Side-chain swaps in a minibinder against an Acinetobacter GGDEF domain-containing protein

The target is a GGDEF domain-containing protein from Acinetobacter.

Target sequence: LLEEIQIWNTNLQKENRQLSFKAHHDQLTTLPNRHFFYEELLNIFENANYRENSALIFIDNNKLQVINDRYGHLAGDAVLREMALRLKQSVRQEDFIARLGGDEFAIILHSIHHADHLEAIAEGLLASCKEPLDFNGEIIHFGFSLGIAFSQYAENPEDLVMQADQAMYKAKNLIPHWFLYKPEI

Starting binder sequence: SFENLSPDEIDEQAVRVLDAHDWKDAASRIDTLRQFIALREALRALGDDSSNSRRLMSRADMLIDYGEMQF

Predicted complex (target, then binder):
């Protein structure tokens, strides 16, 4: 009887860990999902160590729908997985990356003490998409647009999201395709 | 009410909503959530399919989601 209870408890713990992982991660890319992103976003503003030196980057794929239409949805999925891999390789292991849904990703950076660091990171992220993806012999080009907001310019989590979003809107019309939100003076 | 606003005017209203937002106050969070729901409805009523309108809709959806998760 005691052994059966221990087996049931072990199985329950395994199931709970699987459910927790699914609740917090995107199944296509295994990155943190939108829900996990909201938790990390809130943490910036509740943790004094992060409040003044964090940044949010929104990342949008400029061509995913065209890729899906031209090469099919399996190719689009391969592009999303490749984006996830290249984003991971372009930032520190401790940096947070999430897929928010569709063709959109987010990065939360910590220990950013000057805007010049954000410029270097943005340039590295854009460089990561220069090499095309080889998908079953098809050479697929894709690209990023980056909207960046610095936590010290935001009053609250919602404000940080809107600042990064406004930066992304501007970034789509710029070369290179990134923009750091700048408060009005 | 956000009736008859252009997408750019809706974007400006979202900024003004956040200027008044006190994220540490539950009543303010509820008011902010209600206003973003209204902004989303104004975007839906506008029926504009421009990239700016799609961007604003996506962000309104995100901020509504975020606000609802806090309750």
């Amino acid at each position: 009887l005691l052994e059966e209870i221990q087996i049931w408890n072990t199985n329950l713990q395994k199931e709970n860990r699987q459910l927790s992982f699914k609740a917090h991660h995107d199944q296509l890319t295994t990155l943190p999902n939108r829900h996990f992103f909201y938790e990390e976003l809130l943490n910036i503003f509740e943790n004094a160590n992060y409040r003044e030196n964090s940044a949010l980057i929104f990342i949008d794929n400029n061509k995913l729908q065209v890729i899906n239409d031209r090469y099919g949805h399996l190719a689009g999925d391969a592009v999303l997985r490749e984006m996830a891999l290249r984003l991971k390789q372009s930032v520190r292991q401790e940096d947070f990356i999430a897929r928010l849904g569709g063709d959109e990703f987010a990065i939360i950076l910590h220990s950013i003490h000057h805007a010049d660091h954000l410029e270097a990171i943005a340039e590295g992220l854009l460089a990561s998409c220069k090499e095309p993806l080889d998908f079953n012999g098809e050479i697929i080009h894709f690209g990023f647009s980056l909207g960046i907001a610095f936590s010290q310019y935001a009053e609250n989590p919602e404000d940080l999201v809107m600042q990064a979003d406004q930066a992304m809107y501007k970034a789509k019309n710029l070369i290179p395709h990134w923009f750091l939100y700048k408060p009005e003076i | 009410s956000f009736e008859n606003l252009s997408p750019d005017e809706i974007d400006e209203q979202a900024v003004r909503v956040l200027d008044a937002h006190d994220w540490k106050d539950a009543a303010s969070r509820i008011d902010t959530l209600r206003q973003f729901i209204a902004l989303r409805e104004a975007l839906r009523a506008l029926g504009d399919d421009s990239s700016n309108s799609r961007r604003l809709m996506s962000r309104a959806d995100m901020l509504i989601d975020y606000g609802e998760m806090q309750f």

Every structure and every effect on binding described here is a computer prediction, not a measurement.

1. Does W23F, in a loop of the binder, weaken the interaction with the target? Result: Yes, the predicted interaction is far weaker. In the starting design, W23 rests against target L42, F45, N156 and P157, whereas the variant cannot be placed reliably on the target. The smaller ring may cover too little of this patch, at least with the rest of the binder as it stands. The starting design remains the current lead.

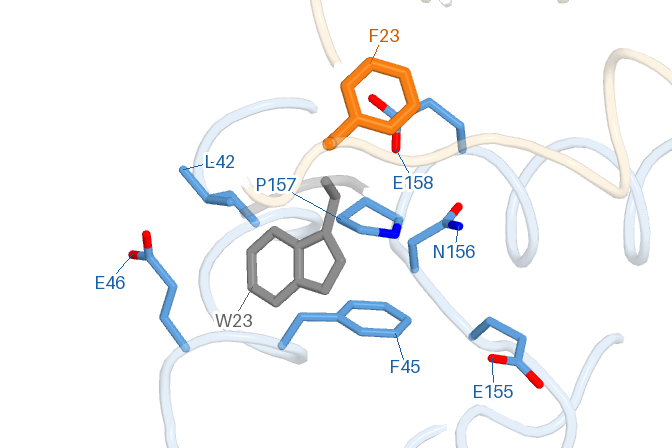
W23F overlaid on the starting pose, with the old side chain in gray, the new one in orange, and target residues including L42, F45, N156 and P157 in blue. Here and below, any dashes link polar atoms that lie close in one sampled model; the text follows the consensus of the predictions, so the two can differ.

2. Is R55A, in binder helix 3, an improvement or a regression over the current lead? Result: A large regression in predicted binding. Binder R55 forms a salt bridge with target D165 and lies against target Y169. Alanine has neither the charge nor the reach for this, which probably explains why no dependable binding position emerges. R55 stays.

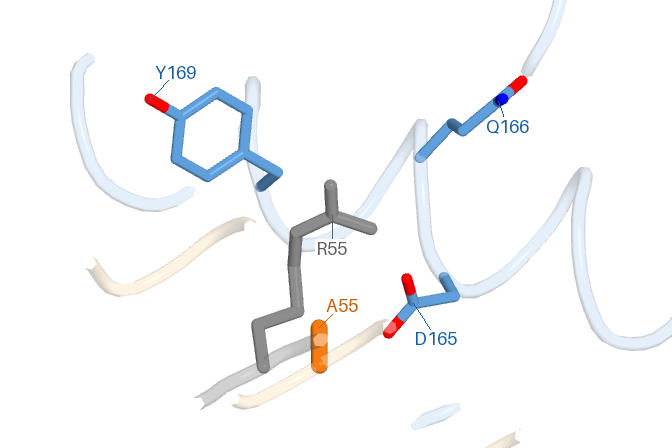
R55A overlaid on the starting pose, beside target D165, Q166 and Y169.

3. Does R59L, one turn further along helix 3, affect how the binder binds? Result: It seems to, as modelled binding weakens sharply. Binder R59 pairs with the acidic target residues E104 and D165 while touching F58 and V161. Leucine preserves nonpolar bulk, yet the complex becomes uncertain, suggesting that this site needs the positive charge. The swap is dropped.

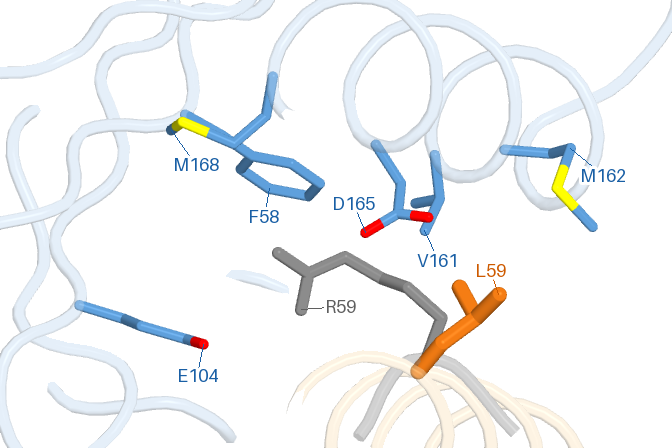
R59L among target residues including F58, E104, V161 and D165.

4. Suppose you could order the N52M variant, also changed in helix 3: would it bind better or worse than the current lead? Result: Worse; predicted binding drops. Binder N52 sits against target Y169. Methionine often suits an aromatic neighbour, but this variant has no trustworthy placement, so the cause of the loss is unclear. N52 is retained.

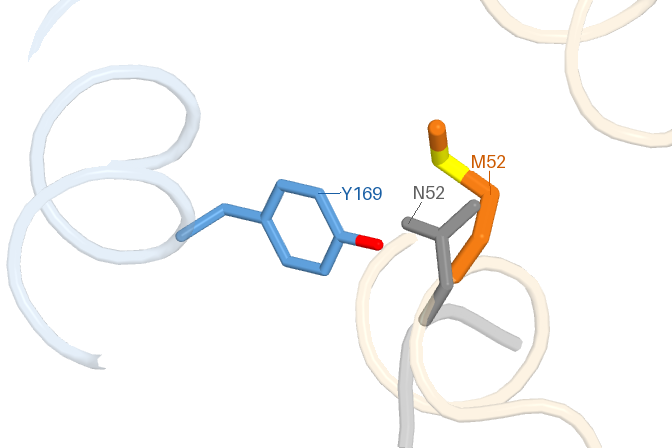
N52M next to target Y169.

5. Is the combined effect of the binder swaps R55L and R59S on affinity positive, negative, or null? Result: Strongly negative, by prediction. These helix 3 arginines supply the salt bridges to target E104 and D165, which neither leucine nor serine can form, and the binder finds no convincing seat. The loss cannot be divided between the swaps, though it agrees with the single replacements at both positions. Neither is kept.

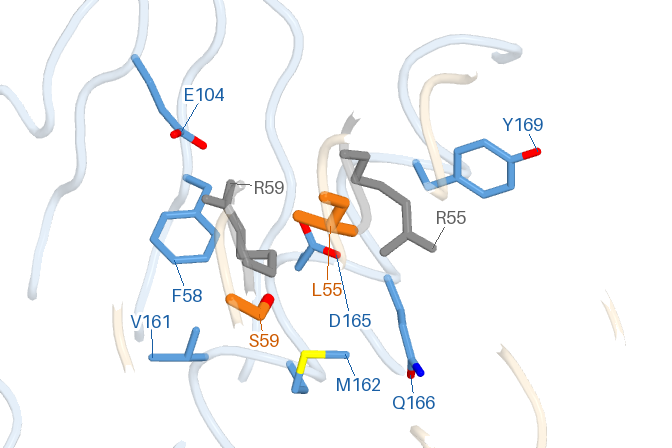
R55L and R59S overlaid on the starting pose, near target F58, E104, D165 and Y169.

6. Does A14M, in binder helix 1, weaken the interaction? Result: No, the modelled interaction tightens. Alanine only grazes target M162, while the longer, flexible methionine settles against it, plausibly burying more nonpolar surface. Elsewhere, binder D11 and D65 gain hydrogen bonds to target Q166 and Y38, respectively, and binder M62 loses touch with target V161. This variant becomes the current lead.

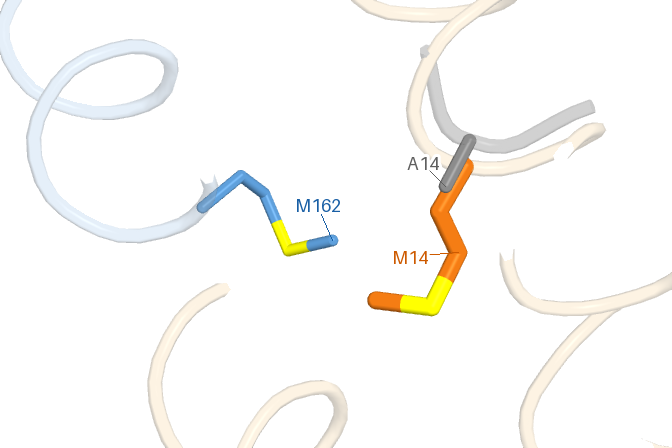
A14M next to target M162.

7. In terms of binding, is Q70R, near the end of binder helix 3, an improvement or a regression? Result: A predicted improvement. Glutamine hardly reaches target L42, but arginine lies against it. Because leucine is uncharged, the benefit may come from the hydrocarbon stem of arginine, which can serve as a packing surface. Q70R is carried forward.

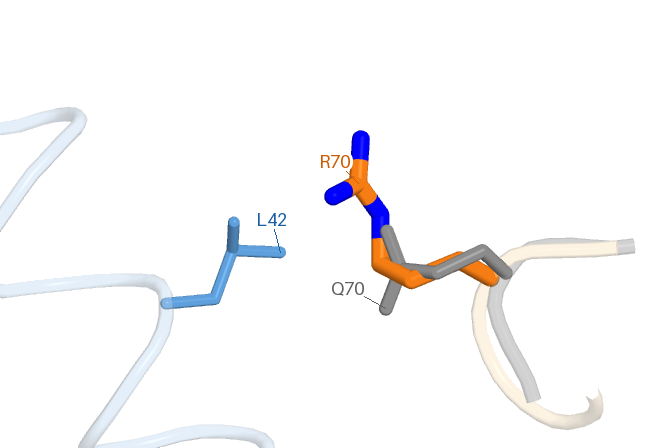
Q70R next to target L42.

8. Do D11L in binder helix 1 and R55M in helix 3, made together, affect binding? Result: They seem to, as computed binding falls steeply. In the current lead, D11 hydrogen-bonds to target Q166, and R55 engages target D165 and Y169. The nonpolar replacements can supply neither the hydrogen bond nor the salt bridge, and no reliable complex emerges. Losing R55 is a likely cause, given R55A, but this pair does not isolate it. Both swaps are discarded.

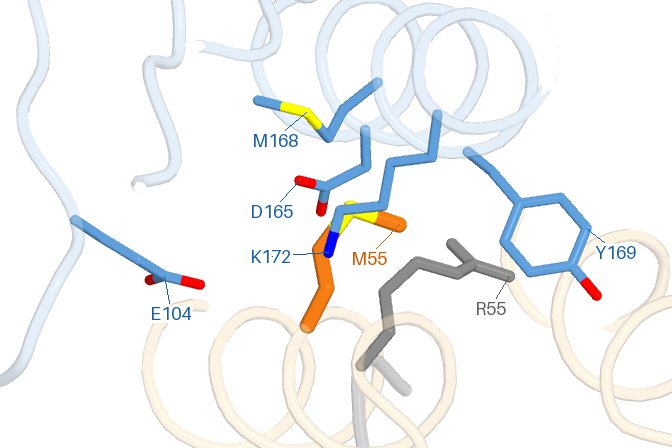
R55M among target residues including E104, D165 and Y169.

9. If you ordered the D19K variant, changed in helix 1, should you expect better or worse binding than from the current lead? Result: Better; predicted binding improves. Neither side chain contacts the target steadily at this stage, so direct contacts do not explain the gain. Elsewhere, binder L18 gains a backbone hydrogen bond to target N156, and binder R59 meets target M162. Reversing the charge might suit the acidic target surface around E158 and D159. K19 joins the current lead.

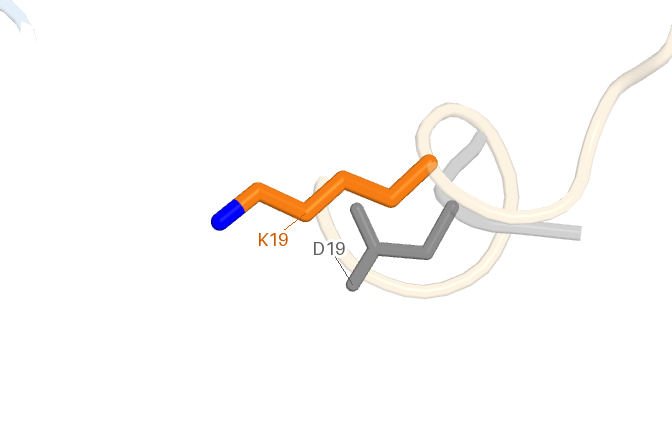
D19K, with no target residue near enough to be drawn.

10. Is the effect of G67V, in binder helix 3, on affinity positive, negative, or null? Result: The predicted effect is strongly negative. Glycine has no lasting target contact, while valine touches target E158. Binder L18 also meets target D159, binder H21 gains a backbone hydrogen bond to target N156, and binder D65 trades packing against target Y38 for a salt bridge with R34. These mostly added contacts do not account for the decline. The current lead is unchanged.

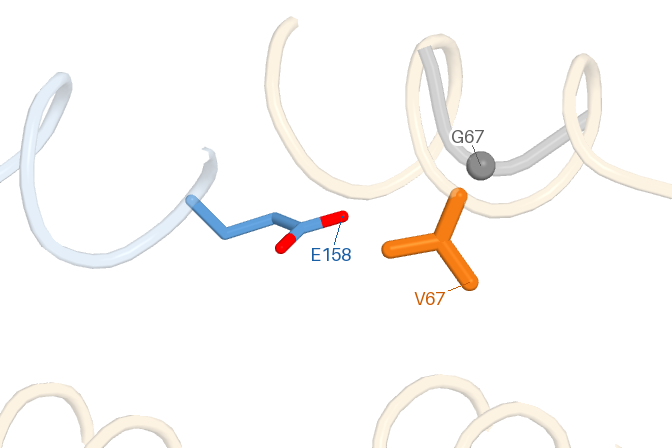
G67V next to target E158.

11. Does pairing V15S in binder helix 1 with Y66I in helix 3 weaken the interaction? Result: Yes, it is predicted to. S15 hydrogen-bonds to target Q166, which valine only brushed, but binder D11 loses its bond to that residue. I66 keeps the tyrosine's contacts with target Y38, L41 and E158 and gives up P157. Binder M69 gains target L42, while binder L18 loses its backbone bond to target N156 and binder H21 its packing against target E158. Either swap could be responsible, and neither is adopted.

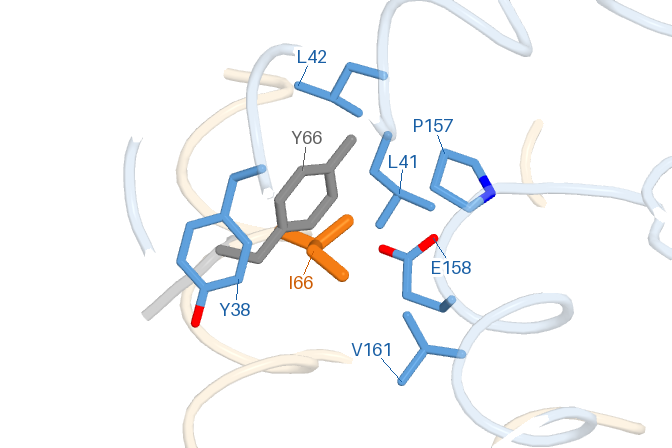
Y66I among target residues including Y38, L41, P157 and E158.

12. Is the variant with L18A in helix 1 and Y66L in helix 3 an improvement or a regression? Result: An improvement in modelled binding. Binder A18 retains leucine's contacts with target N156, E158 and M162. Binder L66 stays against target Y38 and L41 but exchanges P157 and E158 for L42, a natural nonpolar partner. Binder V15, K19 and H21 gain contacts with target Q166, D159 and N156, respectively, although some others lapse, including the backbone bond between binder M62 and target Y38. A smaller residue 18 may let helix 1 settle closer, but neither swap can claim the gain alone. Both are carried forward.

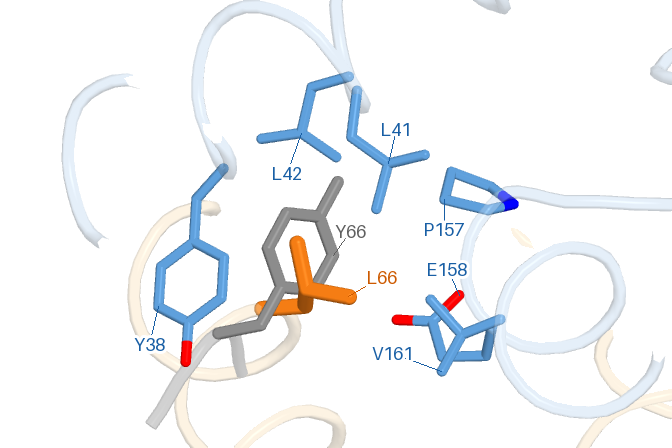
Y66L among target residues including Y38, L41, L42 and P157.

13. Does A18R, at that same helix 1 position, affect how the binder binds? Result: It seems to, as predicted binding becomes far weaker. Arginine keeps contact with target M162 and forms a salt bridge with D159, but gives up alanine's contact with E158 and backbone bond to N156. Binder K19 loses its own salt bridge to target D159, and binder D11 its bond to target Q166. The new ion pair thus appears merely to replace an existing one while disturbing its surroundings. A18 stays.

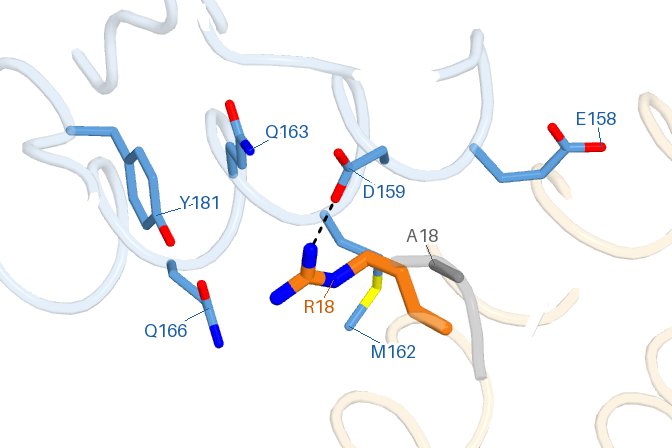
A18R among target residues including E158, D159, M162 and Q166.

14. Suppose you are weighing an order for the variant with W23P in the loop and G67V in helix 3: does it bind better or worse than the current lead? Result: Better; binding is predicted to improve. Binder W23 touches target F45, E46, N156 and P157, of which proline keeps only N156. V67 rests against target E158, which glycine scarcely reached. Binder D11 loses its bond to target Q166, and binder H21 its packing against target N156. The contacts leave the gain unexplained, especially as W23F and G67V each fared badly in earlier leads. Proline may stiffen the loop or make room for valine, or the intervening swaps may matter. The pair enters the current lead.

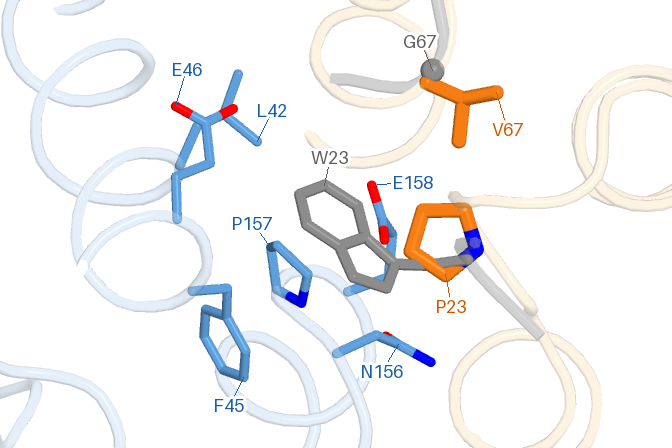
W23P and G67V near target residues including F45, N156, P157 and E158.

15. Is the joint effect of V15A in binder helix 1 and H21L in the loop positive, negative, or null? Result: Null; predicted affinity is about the same. A15 still touches target M162 but no longer Q166, which regains its hydrogen bond with binder D11. L21 preserves the backbone bond to target N156 and replaces histidine's hydrogen bond to E158 with simple packing. These and other shifts may cancel out. The current lead stands without either swap.

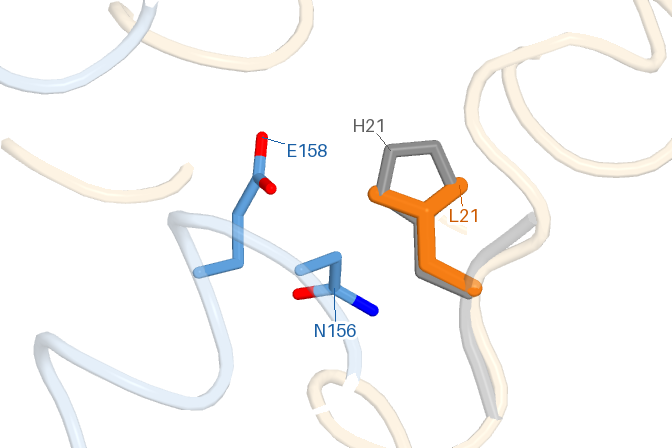
H21L beside target N156 and E158.

The best design overall is variant 14, which carries A14M, L18A, D19K, W23P, Y66L, G67V and Q70R. It is predicted to bind far better than the starting design, and its interface is modelled with confidence.

Final binder sequence: SFENLSPDEIDEQMVRVAKAHDPKDAASRIDTLRQFIALREALRALGDDSSNSRRLMSRADMLIDLVEMRF

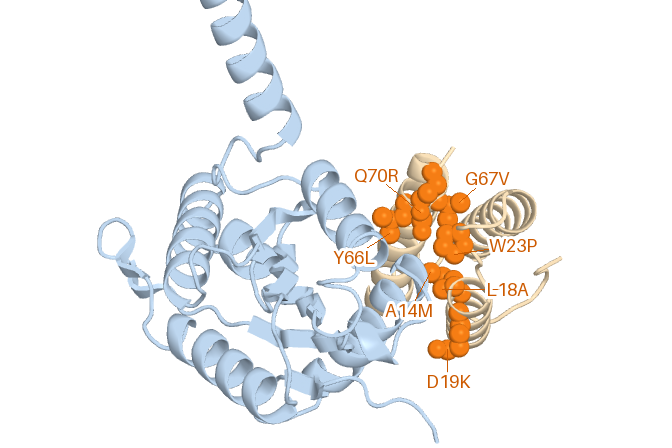
The whole final complex, with the target in pale blue, the binder in pale orange, and side chains that differ from the start as orange spheres.

What, then, does this target want from a binder? The predictions favor arginines at binder positions 55 and 59, facing the acidic patch of target E104 and D165, with N52 beside target Y169. Further along helix 3, they favor nonpolar M62, L66 and M69 around target Y38, and the long side chain of R70, which in the final model touches target L42 and pairs with E158. On helix 1, they favor methionine at 14 against target M162 and lysine at 19 near target D159. Binder A18 with L66, and P23 with V67, are supported only as pairs.

The predictions argue against removing the charge at binder position 55 or 59, placing arginine at 18 or methionine at 52, combining S15 with I66, and making W23F or G67V alone. They also caution that an added contact need not improve predicted binding, so each swap is best judged in the design that will carry it.